Designing a nanobody against a FeoA domain protein

The target is a FeoA domain-containing protein from Simiduia, and the binder is a nanobody. Residues are numbered sequentially along each chain, not by an antibody scheme.

Target sequence: MTLDQLKIRQTARVVAINSNSQVLQSQCAQLGIAPGAPIEVMHKALGRGPMQAKVQGALYAIRPEDAANIEVALA

Starting nanobody: QVQLQESGGGLVQAGGSLRLSCAASGSTLSTYDVGWYRQAPGKQRELVAAIYTDGSTDYANSVKGRFTISRDNAANTVYLQMNSLKPEDTAVYYCNVGRFIGFVQYEEYWGQGTQVTVSS

Modelled complex:
Amino acid sequence: MTLDQLKIRQTARVVAINSNSQVLQSQCAQLGIAPGAPIEVMHKALGRGPMQAKVQGALYAIRPEDAANIEVALA
Amino acid sequence: QVQLQESGGGLVQAGGSLRLSCAASGSTLSTYDVGWYRQAPGKQRELVAAIYTDGSTDYANSVKGRFTISRDNAANTVYLQMNSLKPEDTAVYYCNVGRFIGFVQYEEYWGQGTQVTVSS
Repeated sequence: MTLDQLKIRQTARVVAINSNSQVLQSQCAQLGIAPGAPIEVMHKALGRGPMQAKVQGALYAIRPEDAANIEVALA
Repeated sequence: QVQLQESGGGLVQAGGSLRLSCAASGSTLSTYDVGWYRQAPGKQRELVAAIYTDGSTDYANSVKGRFTISRDNAANTVYLQMNSLKPEDTAVYYCNVGRFIGFVQYEEYWGQGTQVTVSS
């Protein structure tokens, strides 16, 4: 499943970044969004607004299109 | 800083129309996604309509065909045309603007809200 499909307050582990963009993969890695990392969705804006995800104690606003490229597995 | 001023709310009878305006100062709206939200007493805030920077729009199912969101970049203003109003449309309506700055930073501003009351 992908990060955009996670429910609010569900925790998961990152499995892969499913994108050919090296920019997205590098940006995720710099924030600790990498295979094996725990990730939790704290908030979802309505419509096409951002999701708020918790990674290693930090909160990030993530574009829905980027979240759809972040594969996760429920913890 | 972006400052938002809503206007156009008021009391209207069922079947009537209102046009809400959201005028911005401090920055141009053309680089922001813009949304109208509403909150009725005792209910959670819900998205009513959105217009995105690419020009696409979204509407709540309850307002499709009755409400139209539009953008006037020259006036730095977004409008919500509300037709065929129903008592269940009664709420405080809020303008919201947002955009991503960089990878994971989101800039967001809210208006103060304008009351819409639809009498039966």

The site on the target combines a largely hydrophobic helical face (Val23 to Leu31), a strand (Tyr60 to Ile62) followed by Arg63, and a loop (Ala45 to Pro50). At the start, the binder's CDR3 lies against the helix, the strand and Pro50, its CDR2 meets target Arg48, and its framework touches target Leu46. All structures and effects on binding described here come from computation rather than measurement.

1. S56Y+V104P+Y106P is predicted to destabilize the complex relative to the start. Binder Ser56 had hydrogen-bonded to target Arg48, Val104 had paired its backbone with target Ala61, and Tyr106 had rested on target Pro50. The variant cannot be placed reliably. Proline lacks an amide hydrogen and may disrupt the backbone pairing, though its effect is not isolated.

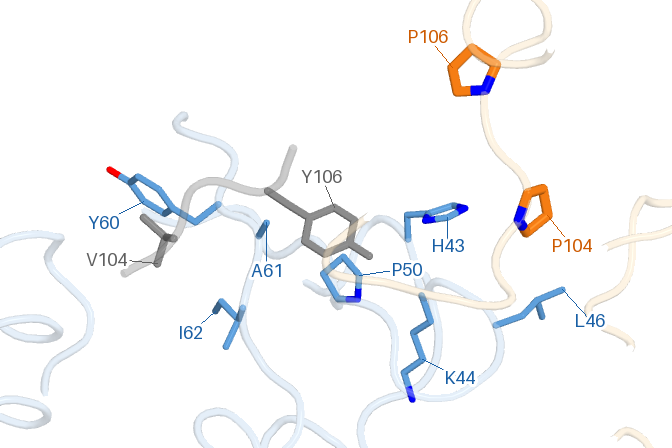
V104P and Y106P, laid onto the earlier pose near target Pro50, Tyr60 and Ala61, with old side chains gray, new ones orange and target residues blue. Throughout, dashed lines are the polar contacts of just the one model drawn; a bond that most other predictions lack is treated as absent in the text.

2. Y52D+F103Y+Y106F comes out behind in the prediction. The original aromatics meet target Arg48, the helix and Pro50, respectively. With no dependable model of the new contacts, any of these mutations could be responsible.

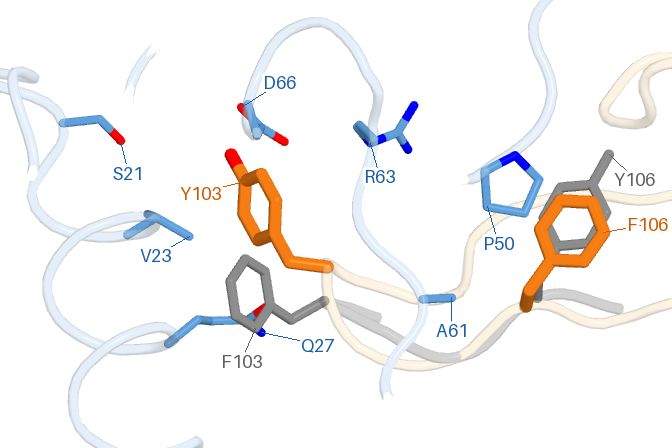
F103Y and Y106F beside target Val23, Gln27, Pro50 and Ala61.

3. With F103Y alone, the modelled interaction gets weaker. Binder Phe103 sits against target Leu24, Gln27, Cys28 and Leu31, whereas the tyrosine's placement is uncertain. Its added hydroxyl may be costly to bury on this mostly nonpolar surface.

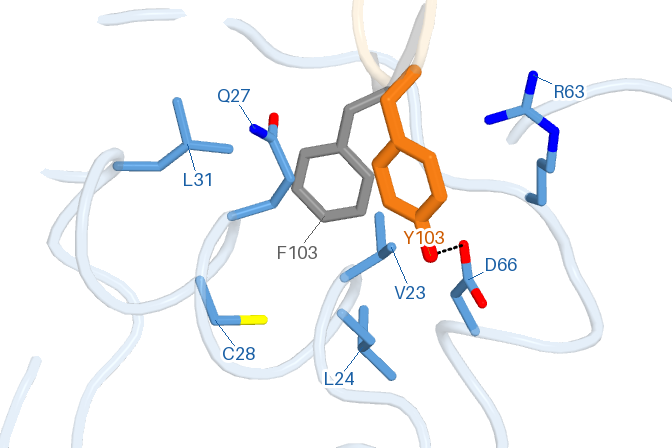
F103Y with target Leu24, Gln27, Cys28 and Leu31.

4. V104W is predicted to stabilize the complex greatly and becomes the best design so far. In CDR3, valine touched target Leu31 and Tyr60. Tryptophan keeps these contacts and the backbone bond to Ala61, reaches target Cys28, Ile33 and Ile62, and hydrogen-bonds to Gln27. The large indole probably fills hydrophobic space that valine left open. Meanwhile, binder Phe103 trades target Leu31 for Val23.

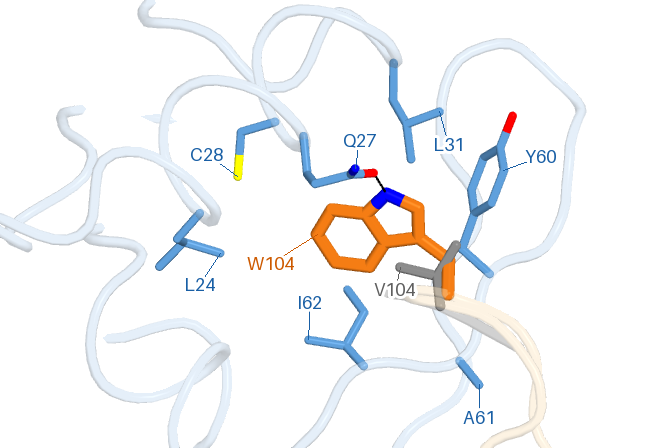
V104W among target Gln27, Cys28, Leu31, Tyr60 and Ile62.

5. Y106R falls behind the Trp104 design in the prediction. Both tyrosine and arginine lie against target Pro50 and Ala61, so the contacts do not explain the difference.

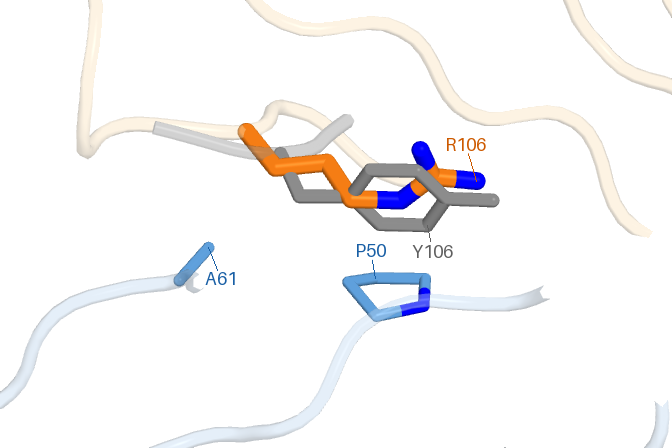
Y106R next to target Pro50 and Ala61.

6. F100E+W104L+Y106F makes the modelled interaction much weaker, and no trustworthy pose emerges. Binder Phe100 had covered target Pro50, Ala61 and Arg63. Glutamate could in principle pair with that arginine, but it gives up the ring's nonpolar surface, while leucine probably fills less space than tryptophan.

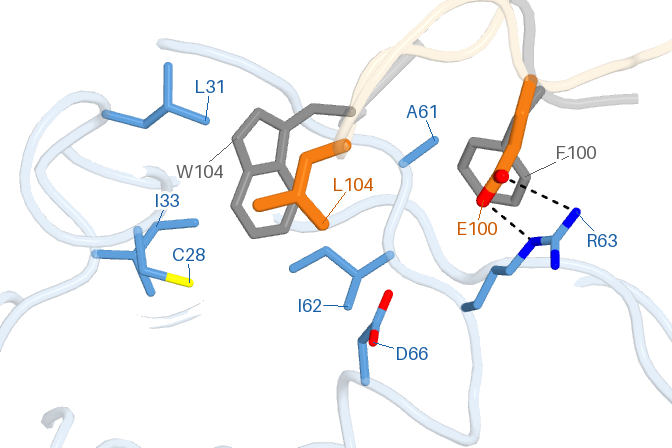
W104L and F100E near target Leu31, Ile33, Ala61 and Arg63.

7. L29I+F103I+Y106R comes out ahead in the prediction, and all three mutations are carried forward. Binder Ile103 keeps contact with target Val23, Leu24 and Gln27, adds Ile62 and Asp66, and moves its backbone hydrogen bond from Arg63 to Gln27. Binder Trp104 loses its bond to Gln27, while Tyr52 and Asp58 gain bonds to the target loop's backbone. Binder Ile29, in CDR1, makes no steady contact, and Arg106, unfavorable alone, keeps tyrosine's partners. Ile103 is therefore the likeliest contributor, though it is never tested by itself.

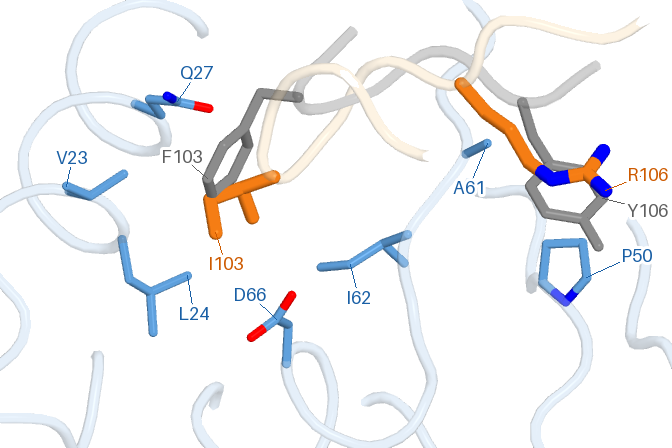
F103I and Y106R with target Val23, Leu24, Gln27, Pro50 and Ile62.

8. Y52H+D54Q+D58Q is predicted to destabilize the complex severely. In the best design so far, these CDR2 residues surround target Arg48: Tyr52 lies along it, Asp54 forms a salt bridge, and Asp58 bonds to its backbone. His52 and Gln54 make no lasting contact, and Gln58 shifts to target Leu46. Losing both ring packing and complementary charge plausibly explains the drop.

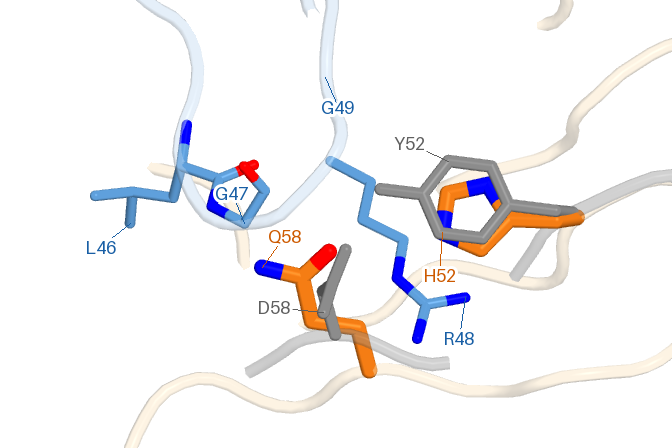
D58Q and Y52H beside target Leu46, Gly47, Arg48 and Gly49.

9. Y52M+S56H+F100I lands far behind in the prediction. It replaces binder Tyr52 and Ser56, both hydrogen-bonded to the target loop, and the ring that spans target Pro50 and Ala61 to Arg63. The new arrangement is unresolved, but methionine and isoleucine may be poor substitutes for flat aromatic surfaces.

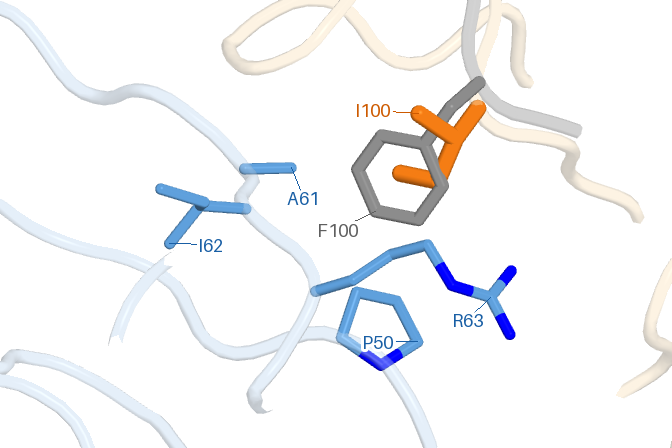
F100I with target Pro50, Ala61, Ile62 and Arg63.

10. Under F100E+G102L+I103Y, the modelled interaction gets much weaker. Binder Gly102 only grazed target Gln27, while Phe100 and Ile103 made broad contact with the site. The variant has no reliable placement. Added polarity at 100 and 103, or the loss of glycine's flexibility, could each unsettle CDR3.

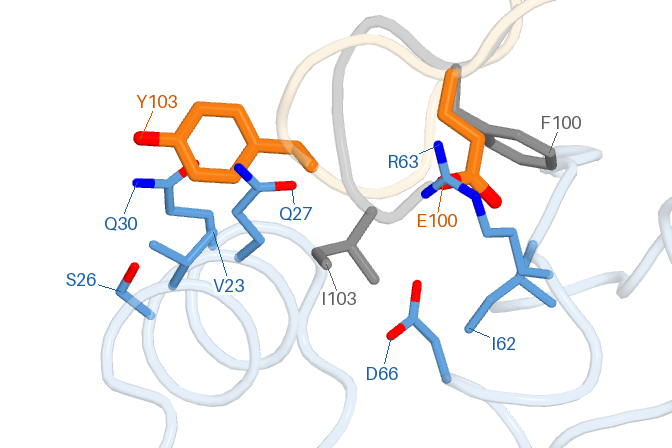
I103Y and F100E, laid onto the earlier pose near target Val23, Gln27, Ile62 and Arg63.

11. S56G+W104F+R106L is predicted to destabilize the complex. Binder Gly56 loses serine's bond to target Arg48, and Leu106 loses target Pro50. Phe104 keeps most of tryptophan's partners and adds target Leu24, but misses Leu3 and Ile70, which tryptophan now reaches. Neighboring Ile103 also loses contacts, suggesting that the smaller ring may seat CDR3 less well.

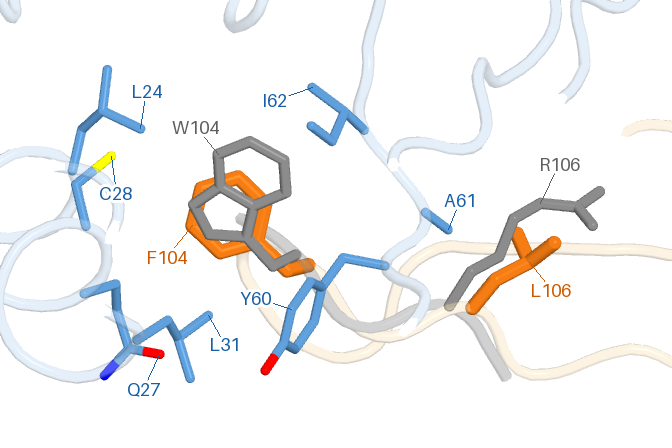
W104F and R106L among target Leu24, Leu31, Tyr60 and Ala61.

12. The prediction puts F100L+I103Y+R106Y far behind. Binder Tyr106 was preferred to arginine beside target Pro50 and Ala61 in variant 5, so suspicion falls on the ring lost at 100 and the tyrosine introduced at helix-facing 103. The pose is too uncertain to confirm either.

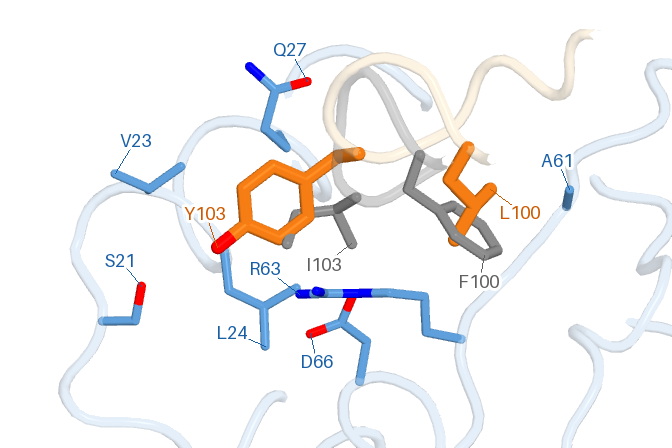
I103Y and F100L near target Val23, Leu24, Ala61 and Arg63.

13. S56D+F100D+W104I weakens the modelled interaction sharply and leaves the binding geometry undefined. The aspartates replace binder residues that touched target Arg48 and Arg63, yet any charge attraction apparently cannot offset removing the rings of Phe100 and Trp104.

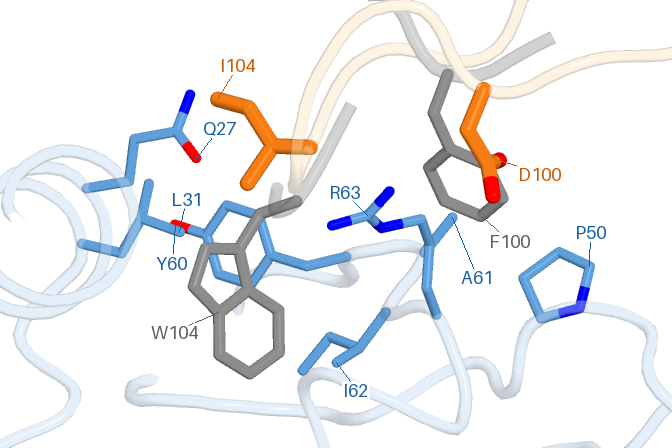
W104I and F100D with target Leu31, Pro50, Tyr60 and Arg63.

14. Y52Q+D54Q+Q105L comes out far behind in the prediction. Binder position 105 only brushes target Ala61, before and after. In CDR2, the glutamines reproduce neither the packing nor the salt bridge with target Arg48, and binder Ser56 and Asp58 lose their bonds to it. As in variant 8, releasing this arginine is the probable cause.

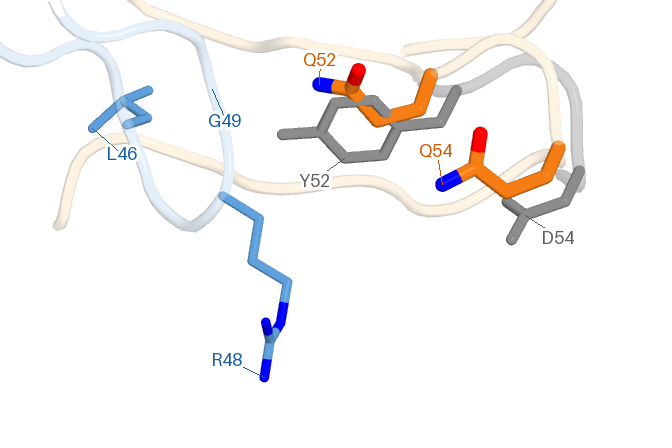
Y52Q and D54Q beside target Leu46, Arg48 and Gly49.

15. Y52E+F100M+W104H is predicted to destabilize the complex greatly. The original rings cover the target's loop, strand and helix, and their replacements cannot be positioned with confidence. Histidine, smaller and more polar than tryptophan, may be a poor match for target Leu31, Ile33 and Ile62.

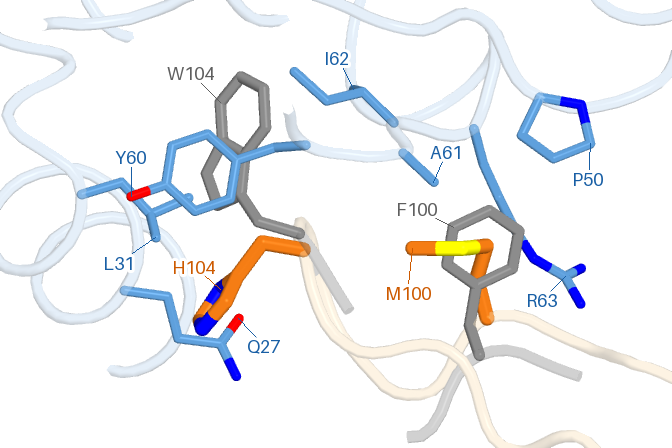
W104H and F100M near target Leu31, Pro50, Tyr60 and Ile62.

16. With T28S+S56V+T57A, the modelled interaction gets stronger, giving a new best design so far. Binder positions 28 and 57 have no steady target contact in either form. Val56 gives up serine's hydrogen bond and merely skims target Arg48, and binder Asp58 loses its bond to that residue's backbone. These contacts do not account for the gain.

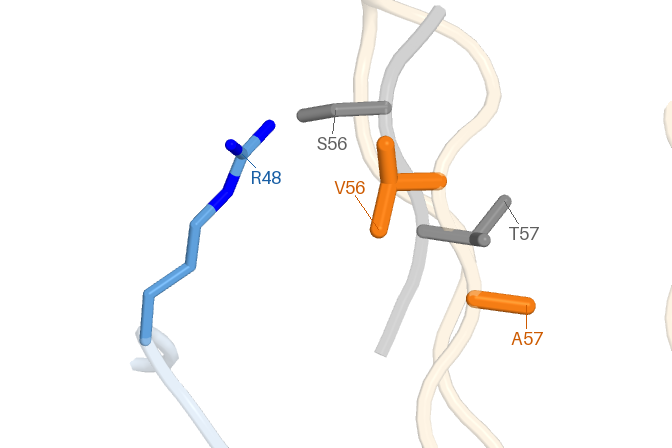
S56V and T57A next to target Arg48.

17. Y52R+I103F+W104T falls far behind in the prediction, with no credible pose. Arginine at binder position 52 may repel target Arg48, against which the tyrosine lay. Threonine is probably too small for tryptophan's hydrophobic pocket, and any cost of restoring Phe103 cannot be separated out.

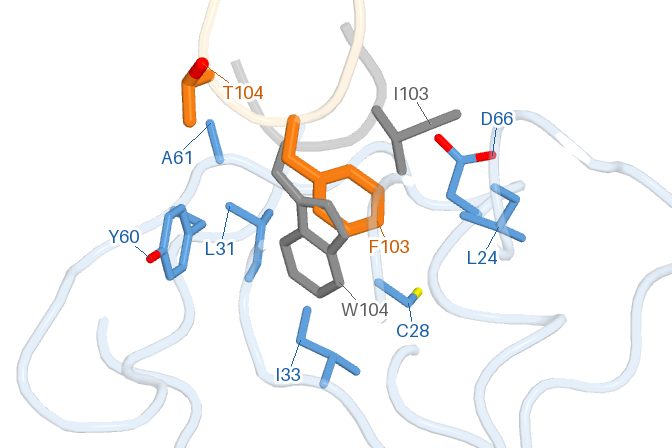
I103F and W104T among target Leu24, Cys28, Leu31 and Tyr60.

18. D54N+D58W+Y59W makes the modelled interaction much weaker and is not kept. Binder Asn54 exchanges the salt bridge with target Arg48 for a hydrogen bond to Glu65. Trp58 presses against target Leu46 and Gly47, which aspartate only grazed, while Trp59 makes no steady contact. Binder Leu47 loses target Ala45 and Leu46, and Tyr52 loses its bond to the Arg48 backbone. Added bulk and lost charge may both disturb the fit around this loop.

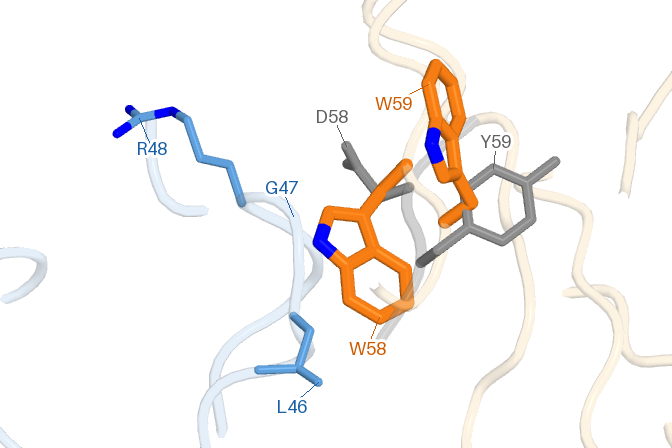
D58W and Y59W beside target Leu46, Gly47 and Arg48.

The best design overall is variant 16, which carries T28S+L29I+S56V+T57A+F103I+V104W+Y106R. It comes out far ahead of the start in the prediction, and its interface is modelled with confidence.

Final nanobody: QVQLQESGGGLVQAGGSLRLSCAASGSSISTYDVGWYRQAPGKQRELVAAIYTDGVADYANSVKGRFTISRDNAANTVYLQMNSLKPEDTAVYYCNVGRFIGIWQREEYWGQGTQVTVSS

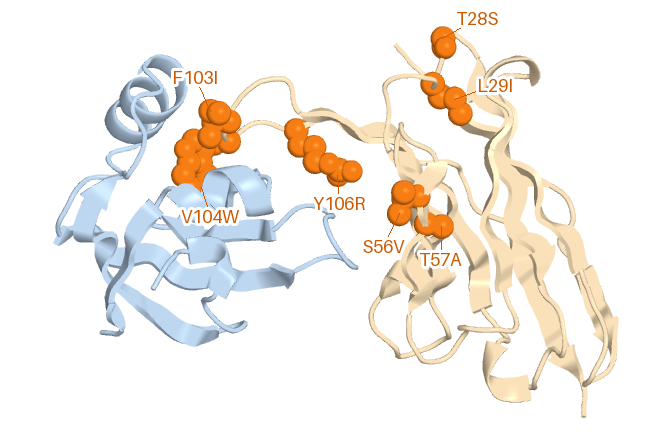
The final complex, with the target pale blue, the binder pale orange and the side chains that differ from the start as orange spheres.

Against this target, the predictions most clearly favor tryptophan at binder position 104, reaching hydrophobic residues of both helix and strand. This is the only gain traced to a single mutation. Beside it they favor a nonpolar residue at 103, with isoleucine in the best design, and Phe100 over target Pro50 and the strand. Arg106 is tolerated, although tyrosine does better in a direct comparison.

At the target loop, the predictions favor binder Tyr52 for packing and backbone hydrogen bonds and Asp54 for a salt bridge to target Arg48, with framework Leu47 resting on target Ala45 and Leu46. The case for positions 52, 54 and 100 rests on combined mutations, and the hydrogen bonds from 56 and 58 appear dispensable. The predictions argue against tyrosine at 103, smaller side chains at 104, removing the rings at 52 or 100, and CDR2 changes that let go of target Arg48.